# A helical minibinder against a DUF2314 domain-containing protein

The starting design is an 84-residue minibinder that lays its third and fifth helices against a surface made mostly of loops. The target is a DUF2314 domain-containing protein from unclassified Caudoviricetes. All structures and effects on binding described here come from computation, not experiment.

Target sequence: MLRQKISFINGEEMNRLHPATFEIPSENFRRNVPDGAYVKVGLKKEGEMSERFWAKVTKSRVVDGNIRYEAEVSNDLVFYNYKFGDKIGFGPENVLGYTEN

Starting binder sequence: NYVEIDPEKIKAMSDEELAGLLEEIKGNFSKEGVLNIVKEIMQKVARAGLKFSPKQIQAMRNFLKRFPTQKAQEMIEALEDELQ

Folding the sequences together gives this model.
Amino acid sequence: MLRQKISFINGEEMNRLHPATFEIPSENFRRNVPDGAYVKVGLKKEGEMSERFWAKVTKSRVVDGNIRYEAEVSNDLVFYNYKFGDKIGFGPENVLGYTEN
Amino acid sequence: NYVEIDPEKIKAMSDEELAGLLEEIKGNFSKEGVLNIVKEIMQKVARAGLKFSPKQIQAMRNFLKRFPTQKAQEMIEALEDELQ
């Protein structure tokens, strides 16, 4: 059995494929998420439901010219084994939404 | 209470039949129990390699909107992602 990979949804790709229905924040916002901001990200594993959830960005870095965010999961997930406070990493392409809270 | 979930039978339902099943479940379980059963339906259909129709998704969304919890909202968003 092939190992199935959990990955963050690529919102830039999804917005490109479905511009009328898959909305994402501006590129400027996605590249400039401040520490402490809450962003929406999504997980997907083949053969499972996807799940969008909130994460609090704690740090940003530039690695090999690419922006990378570190964040903490903001609630226990329904379909995946992530819990409040778990640490995750993603890029601007994975930022699906934001809130000021 | 107990609900046996057969994903092939679920997939074969009309949106009206699915809505009726969901109402029957709601009448027989606690609010958290109902959400857990809907979660299991979603997982079993996905794990069987099946997809809900757009009408089935709308029926499930309309039903889940009646539960003002983060769990229900994330389940709704998962259903909406299936439409993409």
């Amino acid at each position: 059995m092939l190992r199935q990979k959990i990955s963050f949804i690529n919102g830039e790709e999804m917005n490109r494929l479905h511009p009328a229905t898959f909305e994402i924040p501006s590129e400027n916002f996605r590249r400039n998420v401040p520490d402490g901001a809450y962003v929406k990200v999504g997980l997907k594993k083949e053969g499972e439901m996807s799940e969008r959830f909130w994460a609090k960005v704690t740090k940003s870095r530039v690695v090999d010219g690419n922006i990378r965010y570190e964040a903490e999961v903001s609630n226990d997930l329904v379909f995946y084994n992530y819990k409040f406070g778990d640490k995750i990493g993603f890029g601007p392409e994975n930022v699906l939404g934001y809130t000021e809270n | 209470n107990y609900v046996e979930i057969d994903p092939e039978k679920i997939k074969a339902m009309s949106d009206e039949e699915l809505a009726g099943l969901l109402e029957e479940i709601k009448g027989n379980f606690s609010k958290e129990g109902v959400l857990n059963i809907v979660k299991e339906i979603m997982q079993k259909v996905a794990r069987a390699g099946l997809k809900f129709s757009p009408k089935q998704i709308q029926a499930m969304r309309n039903f889940l909107k009646r539960f003002p919890t983060q769990k229900a909202q994330e389940m709704i968003e998962a259903l909406e992602d299936e439409l993409q």

Both helices gather around the target's hydrophobic Met49, Val78 and Phe79. Helix 3 also reaches the target's Glu48, while helix 5 runs past the target's polar Lys40, Ser50, Glu51, Arg52 and Asn75. At the end of the binder, Gln84 hydrogen-bonds to the target's Thr21 and rests against the adjacent Phe22.

## Trial 1: M42G

M42G is predicted to be strongly unfavorable for binding compared with the starting design. The binder's Met42, on helix 3, lies against the target's Met49 and Phe79. With glycine there, the binder has no reliable placement on the target. Glycine removes the hydrophobic side chain and tends to loosen helices, and either effect could contribute.

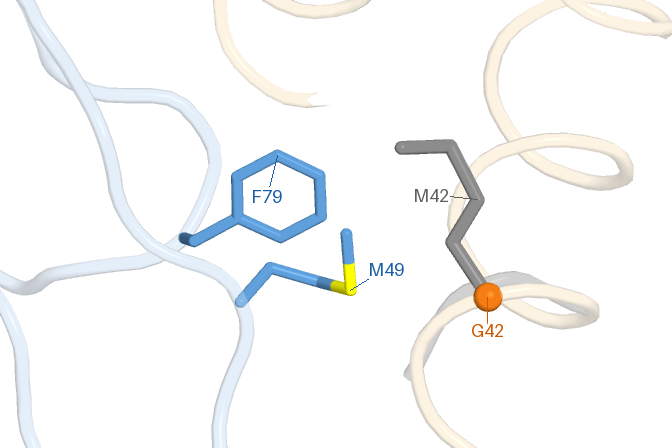
M42G overlaid on the earlier design's pose, with the old side chain gray, the new residue orange, and the target's Met49 and Phe79 blue. Only one of the repeated predictions is pictured each time, with dashes for its possible hydrogen bonds; the text counts only contacts that most of the models share.

## Trial 2: Q43A

The Q43A mutant is classed as sharply reducing predicted affinity. The binder's Gln43, also on helix 3, leans on the target's Phe79, and the alanine variant yields no dependable complex. Since alanine suits a helix well, the likelier cause is that its methyl group is too short to cover the aromatic ring.

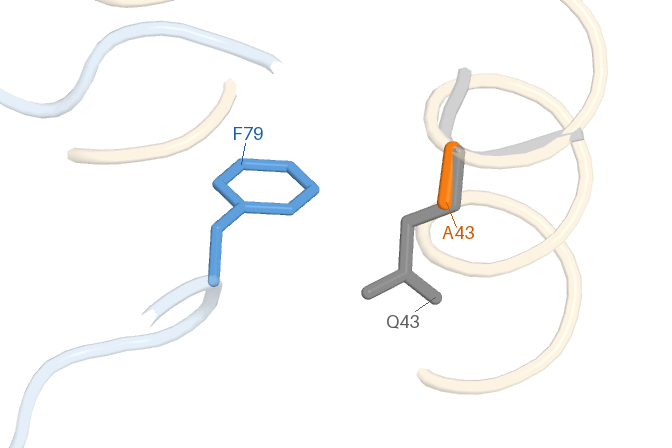
Q43A beside the target's Phe79.

## Trial 3: K39W/E74S/A78L

The K39W/E74S/A78L change is expected to hurt binding severely. On helix 3, the binder's Lys39 touches the target's Val78 and Phe79 and hydrogen-bonds to that valine's backbone. On helix 5, Glu74 bonds to the target's Asn75, and Ala78 meets the target's Met49. The variant's position is uncertain. Lost hydrogen bonds or crowding by the larger side chains may be responsible, but the effects cannot be separated.

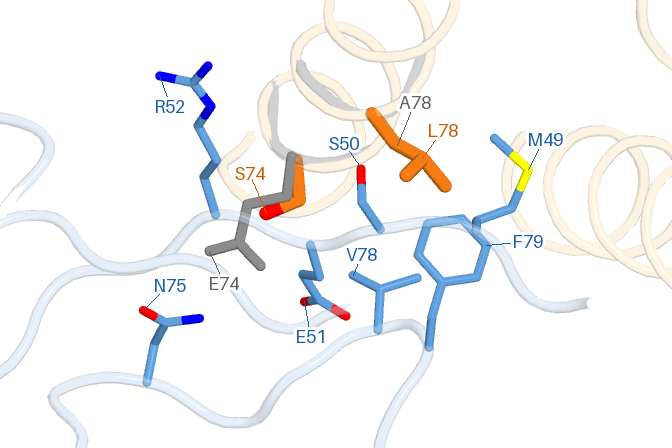
E74S and A78L overlaid on the earlier pose, near the target's Met49, Glu51, Asn75 and Phe79.

## Trial 4: M42F/Q43T/E77R

For M42F/Q43T/E77R, the binding prediction is highly unfavorable, and no clear arrangement emerges. The binder's Met42 and Gln43, which cover the target's Phe79, give way to a rigid ring and a short branched side chain. On helix 5, Glu77 originally forms a salt bridge with the target's Lys40, which arginine would tend to repel. Any of these substitutions could be costly.

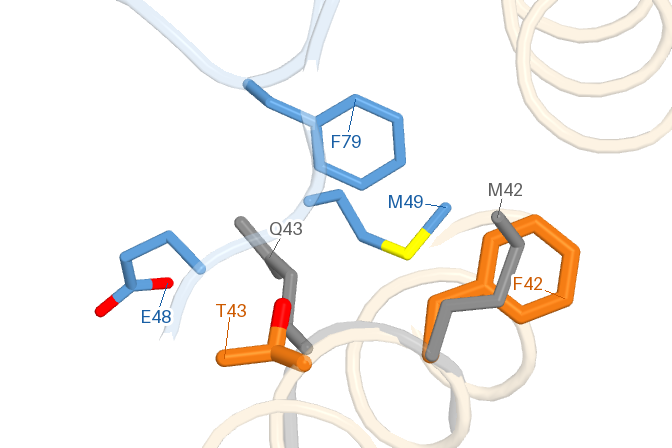
M42F and Q43T with the target's Glu48, Met49 and Phe79.

## Trial 5: K39N

Modelling classes K39N as strongly affinity-reducing. The binder's Lys39 uses a long hydrocarbon stem to lie along the target's Val78 and Phe79 while also bonding to the backbone there. Asparagine can donate hydrogen bonds but probably lacks the reach to do both jobs, and the variant cannot be placed with confidence.

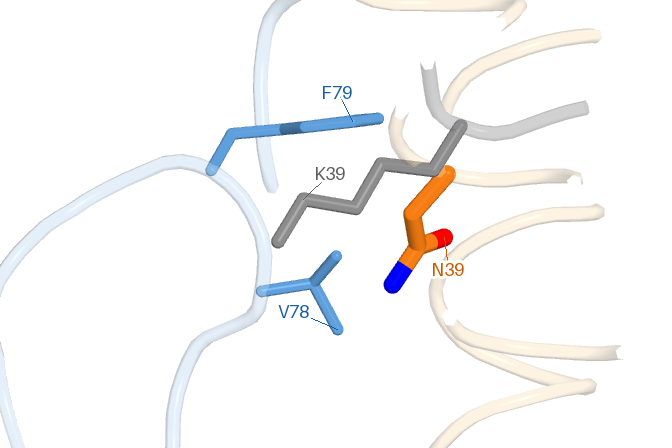
K39N next to the target's Val78 and Phe79.

## Trial 6: E77L

The E77L change greatly hurts predicted binding. Leucine is a good helix former, but it cannot replace the salt bridge between the binder's Glu77 and the target's Lys40. The model no longer settles on a binding mode, which suggests that this charge pair helps hold helix 5 in position.

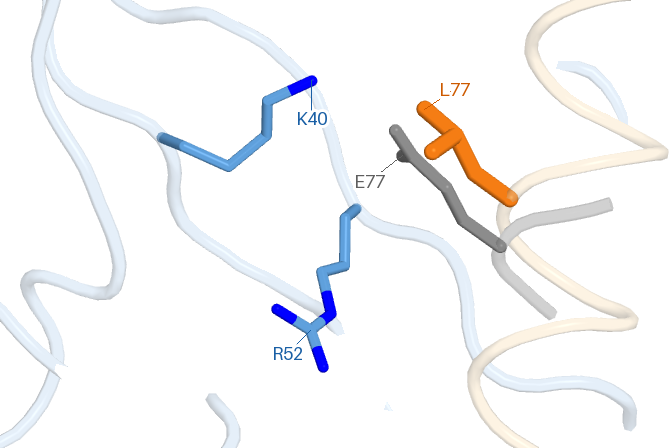
E77L with the target's Lys40 and Arg52.

## Trial 7: M42Y/Q43I/R47Y

M42Y/Q43I/R47Y, all on helix 3, is computed to be very unfavorable. Besides reshaping the binder's cover over the target's Met49 and Phe79, it removes Arg47, the salt-bridge partner of the target's Glu48. The resulting structure is too uncertain to reveal new contacts. Both the lost charge and a poor fit of stiffer side chains are plausible causes.

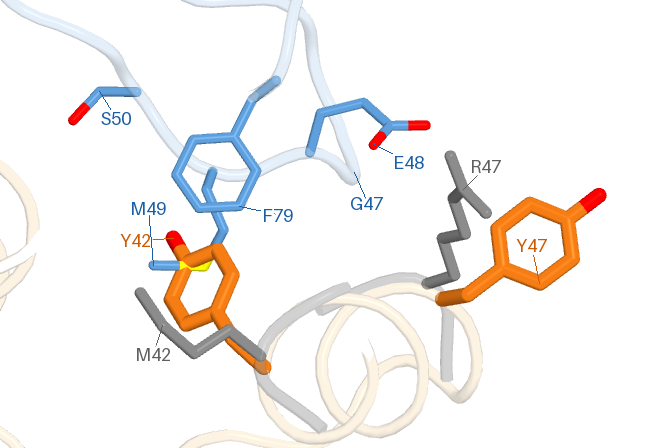
R47Y and M42Y overlaid on the earlier pose, near the target's Glu48, Met49 and Phe79.

## Trial 8: R47Q

The R47Q mutant is predicted to be affinity-reducing. The binder's Arg47 both lies against the target's Glu48 and pairs with its charge, whereas glutamine keeps only a hydrogen bond to it. A neutral polar group thus appears to be an incomplete replacement for a long, positive side chain facing this carboxylate.

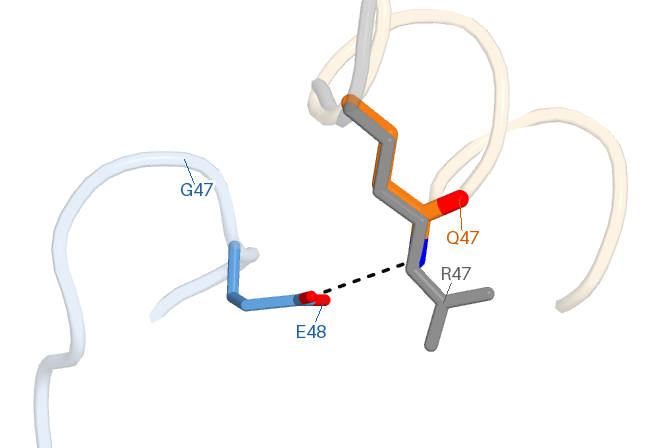
R47Q beside the target's Gly47 and Glu48.

## Trial 9: E74K/D81T/Q84E

The E74K/D81T/Q84E change badly hurts modelled binding. The binder's Glu74 sits near the target's like-charged Glu51, so lysine might seem suitable. However, the trial also replaces the binder's Asp81, which bonds to Ser50 and pairs with Arg52 on the target, and the binder's Gln84, which meets the target's Thr21 and Phe22. With no trustworthy complex and several substitutions at once, the lysine's own effect remains unknown.

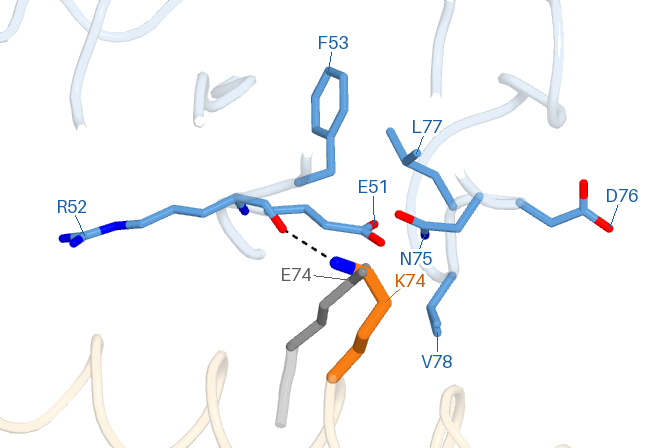
E74K among target residues including Glu51, Arg52, Asn75 and Asp76.

## Trial 10: A78S

A78S is predicted to be favorable for binding. On helix 5, the binder's Ala78 touches the target's Met49. Serine keeps that contact and adds a hydrogen bond to the backbone of the target's Ser50. The gain probably comes from satisfying a backbone polar group with very little added bulk. A78S is carried forward in the best design so far.

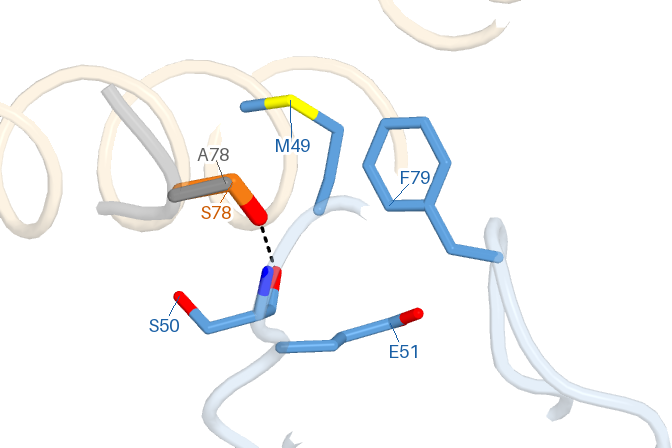
A78S with the target's Met49, Ser50, Glu51 and Phe79.

## Trial 11: K39R/M42F/A46L

Against the best design so far, K39R/M42F/A46L is classed as greatly reducing predicted affinity. The binder's small Ala46 fits against the target's Glu48 and Met49, while its Lys39 and Met42 cover the hydrophobic patch. All three grow larger, and the binder's orientation becomes unclear. Helix 3 may have too little room, though no one substitution can be blamed.

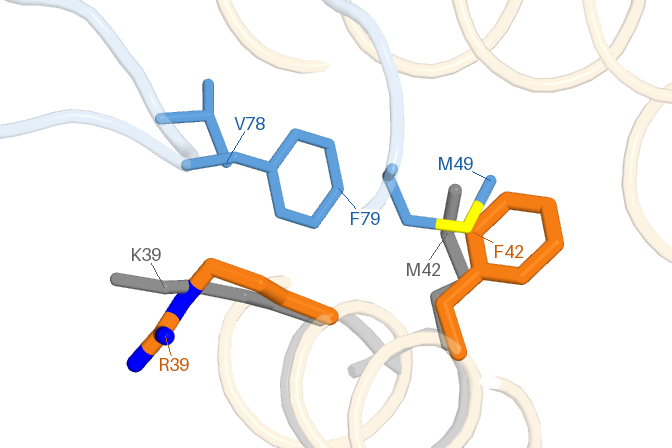
K39R and M42F overlaid on the earlier pose, with the target's Met49, Val78 and Phe79.

## Trial 12: K39L/M42R/S78K

The K39L/M42R/S78K change is expected to hurt binding greatly. It removes the side chains through which the binder's Lys39 and Ser78 bond to the target's backbone, and puts long, charged residues at binder positions 42 and 78, which face the target's Met49. No convincing complex results, perhaps because those charges would have to be buried against a hydrophobic surface.

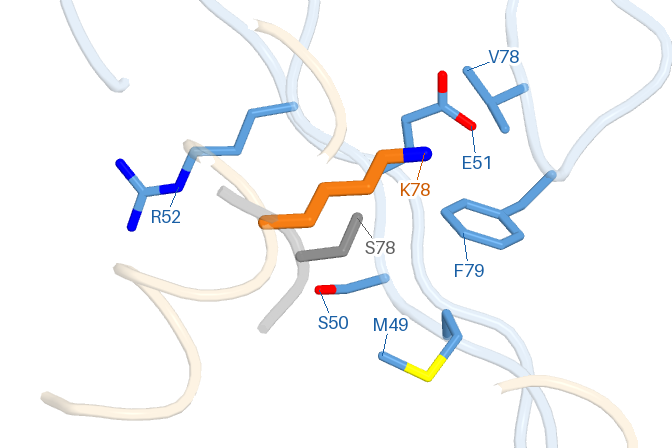
S78K overlaid on the earlier pose, near the target's Met49, Ser50, Glu51 and Phe79.

## Trial 13: M75L

For M75L, the computed effect on binding is strongly unfavorable. The binder's Met75, on helix 5, nestles against the target's Val78 and Phe79. Leucine is also hydrophobic and similar in size, yet it leaves the docking unresolved. Shape seems to matter here, as unbranched methionine can bend into spaces that a forked side chain cannot.

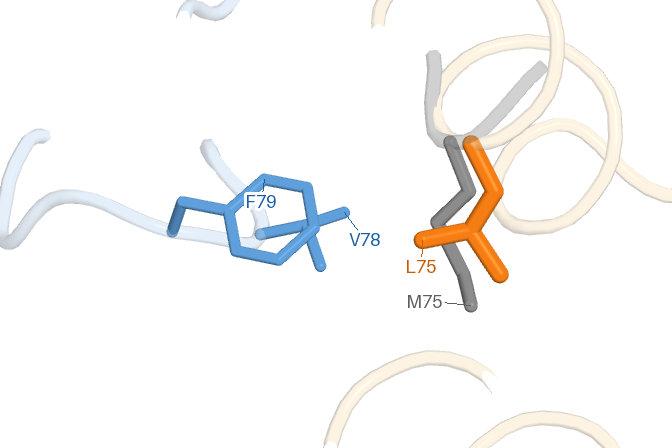
M75L beside the target's Val78 and Phe79.

## Trial 14: K39R/R47E/M75I

The prediction classes K39R/R47E/M75I as severely affinity-reducing. Glutamate at binder position 47 would face the target's Glu48 with a like charge in place of a salt bridge. The other substitutions alter side chains resting on the target's Val78 and Phe79. The variant has no well-defined placement, a result consistent with the earlier losses at these positions, though it isolates none of them.

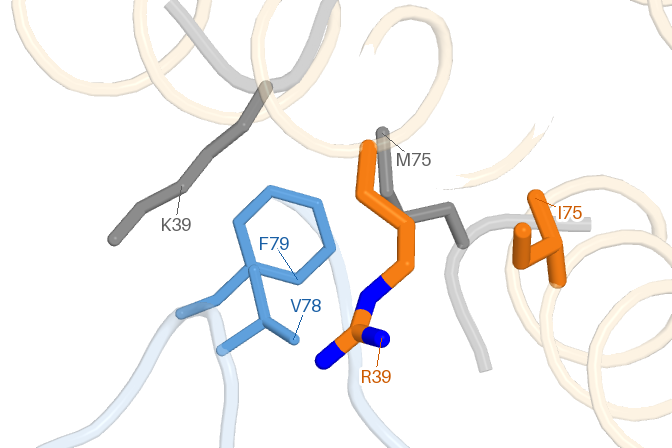
K39R and M75I with the target's Val78 and Phe79.

## Trial 15: E82K

The E82K change sharply hurts predicted binding. The binder's Glu82, late in helix 5, touches the target's Met49, and lysine does too, so the contacts do not explain the loss. Reversing the charge may disturb the wider electrostatics of the interface or the helix itself.

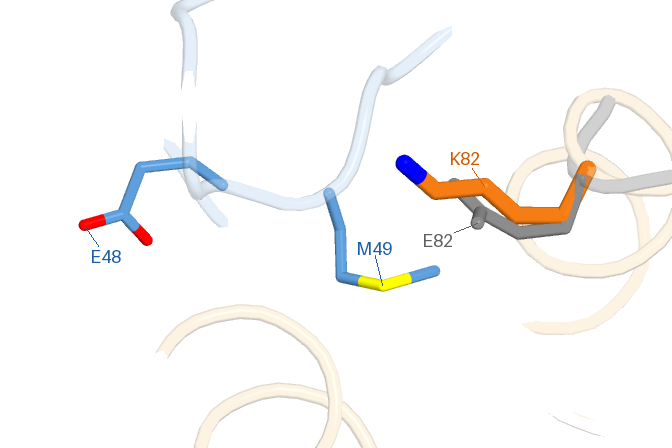
E82K near the target's Glu48 and Met49.

## Trial 16: Q70N

Q70N is modelled as unfavorable for binding. The binder's Gln70, on helix 5, rests against the target's Asn75, whereas asparagine makes no lasting contact with the target. The amide group is retained, so the loss probably reflects a side chain shorter by one methylene.

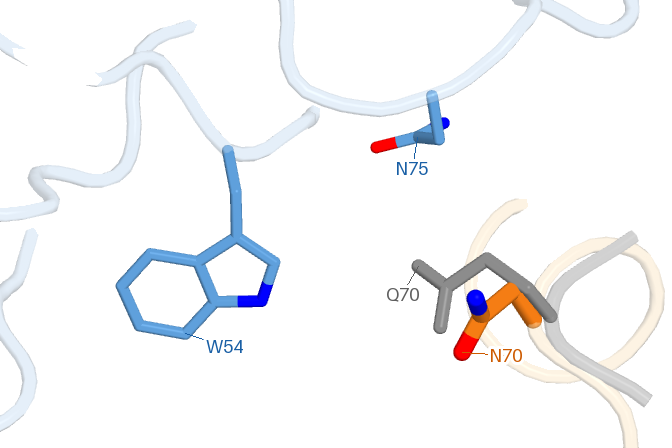
Q70N with the target's Trp54 and Asn75.

## Trial 17: E74Q

The E74Q mutant is predicted to be affinity-enhancing. The binder's Glu74 hydrogen-bonds to the target's Asn75 but lies close to the target's negative Glu51. Glutamine instead bonds to Glu51 and to the backbone of Asp76 on the target, and lies against the neighboring Asn75 and Val78.

Replacing a repelled carboxylate with an amide that can donate hydrogen bonds likely explains the gain. It comes even though the binder's Gln70 and Ser78 lose their close contact with the target's Asn75 and Met49, respectively. E74Q joins A78S in the best design so far.

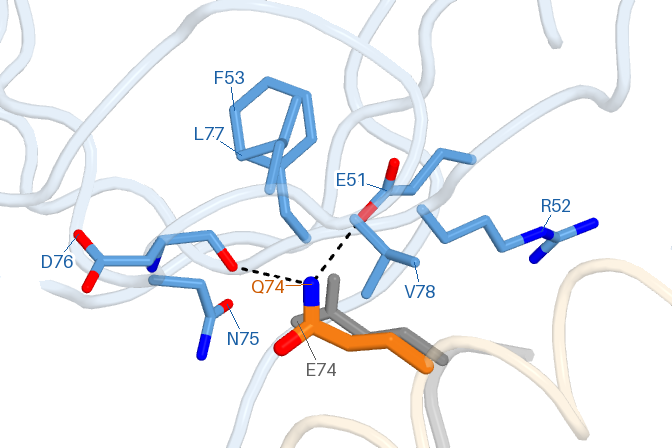
E74Q among target residues including Glu51, Asn75, Asp76 and Val78.

## Trial 18: K39R/Q70N/K71E

The K39R/Q70N/K71E change is computed to hurt binding severely. The binder's Arg39 still covers the target's Val78 and Phe79 but lacks lysine's backbone hydrogen bond. On helix 5, Asn70 bonds to the backbone of the target's Asp76, where Gln70 only grazed the target's Asn75. The binder's Glu71 touches the target's Val78, as lysine did.

Nearby contacts shift as well. The binder's Gln74 gives up the target's Asn75 and Asp76 and gains a bond to the target's Arg52 backbone. The binder's Met75 leaves the target's Val78, and Ser78 on the same helix meets the target's Phe79. The new contacts apparently fail to repay the lost ones, but the cause cannot be pinned on one substitution.

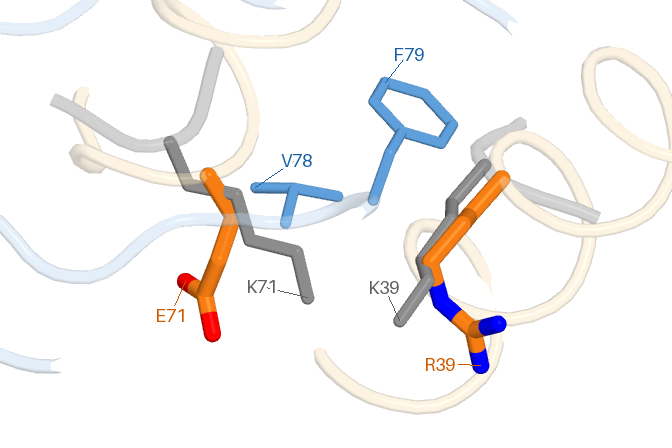
K39R and K71E beside the target's Val78 and Phe79.

## Trial 19: Y2E/V45F/E82L

Y2E/V45F/E82L is predicted to be favorable for binding, and all three substitutions are kept. Binder positions 2, in a loop, and 45, on helix 3, have no persistent contact with the target before or after. The binder's Leu82 meets the target's Met49, as glutamate did. A hydrophobic partner plausibly suits that methionine better, but the other substitutions could act through the binder's own fold, so the credit belongs to the group.

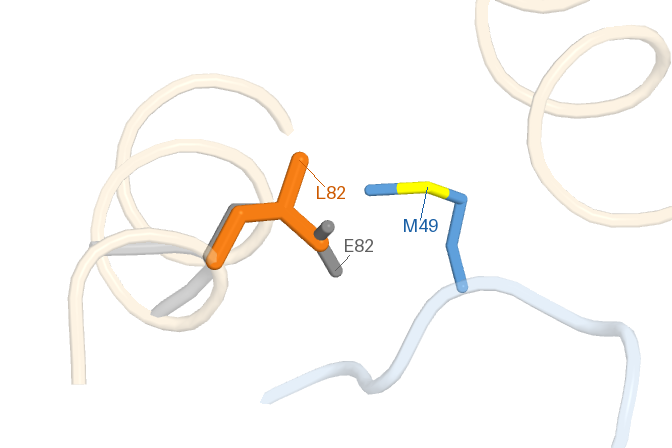
E82L against the target's Met49.

## The resulting design

The best design overall carries Y2E/V45F/E74Q/A78S/E82L and is predicted to bind far better than the starting design. Its interface is modelled with confidence and retains most of the original contacts. The backbone of the binder's Arg47 now also hydrogen-bonds to that of the target's Gly47.

Final binder sequence: NEVEIDPEKIKAMSDEELAGLLEEIKGNFSKEGVLNIVKEIMQKFARAGLKFSPKQIQAMRNFLKRFPTQKAQQMIESLEDLLQ

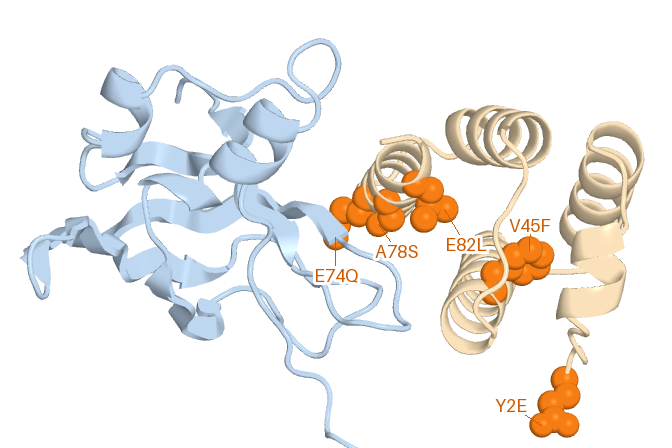
The whole final complex, with the target pale blue, the binder pale orange, and side chains that differ from the start as orange spheres.

## What this target wants from a binder

The predictions favor long, flexible side chains over the target's Met49, Val78 and Phe79. The binder's Lys39, Met42, Gln43 and Met75 carry this part of the interface, and a single substitution at each causes a large predicted loss. The binder's Ala46, Lys71 and Leu82 complete the cover, although these residues are not assessed in isolation.

Around that patch, the predictions favor complementary charges: binder Arg47 opposite target Glu48, and binder Glu77 opposite target Lys40. The binder's Asp81 pairs with the target's Arg52, and the binder's Gln84 bonds to the target's Thr21, with less direct evidence of their worth. Neutral hydrogen-bonding groups are preferred at binder position 74, where glutamine engages the target's Glu51, and at binder position 78, where a small serine reaches the target's Ser50 backbone.

The predictions argue against shortening binder residues 39, 42, 43 or 70, exchanging its Met75 for a branched side chain, removing its charges at 47 or 77, and placing lysine at 82. Combinations that add bulk to the contacting face of helix 3 also fare poorly in the models.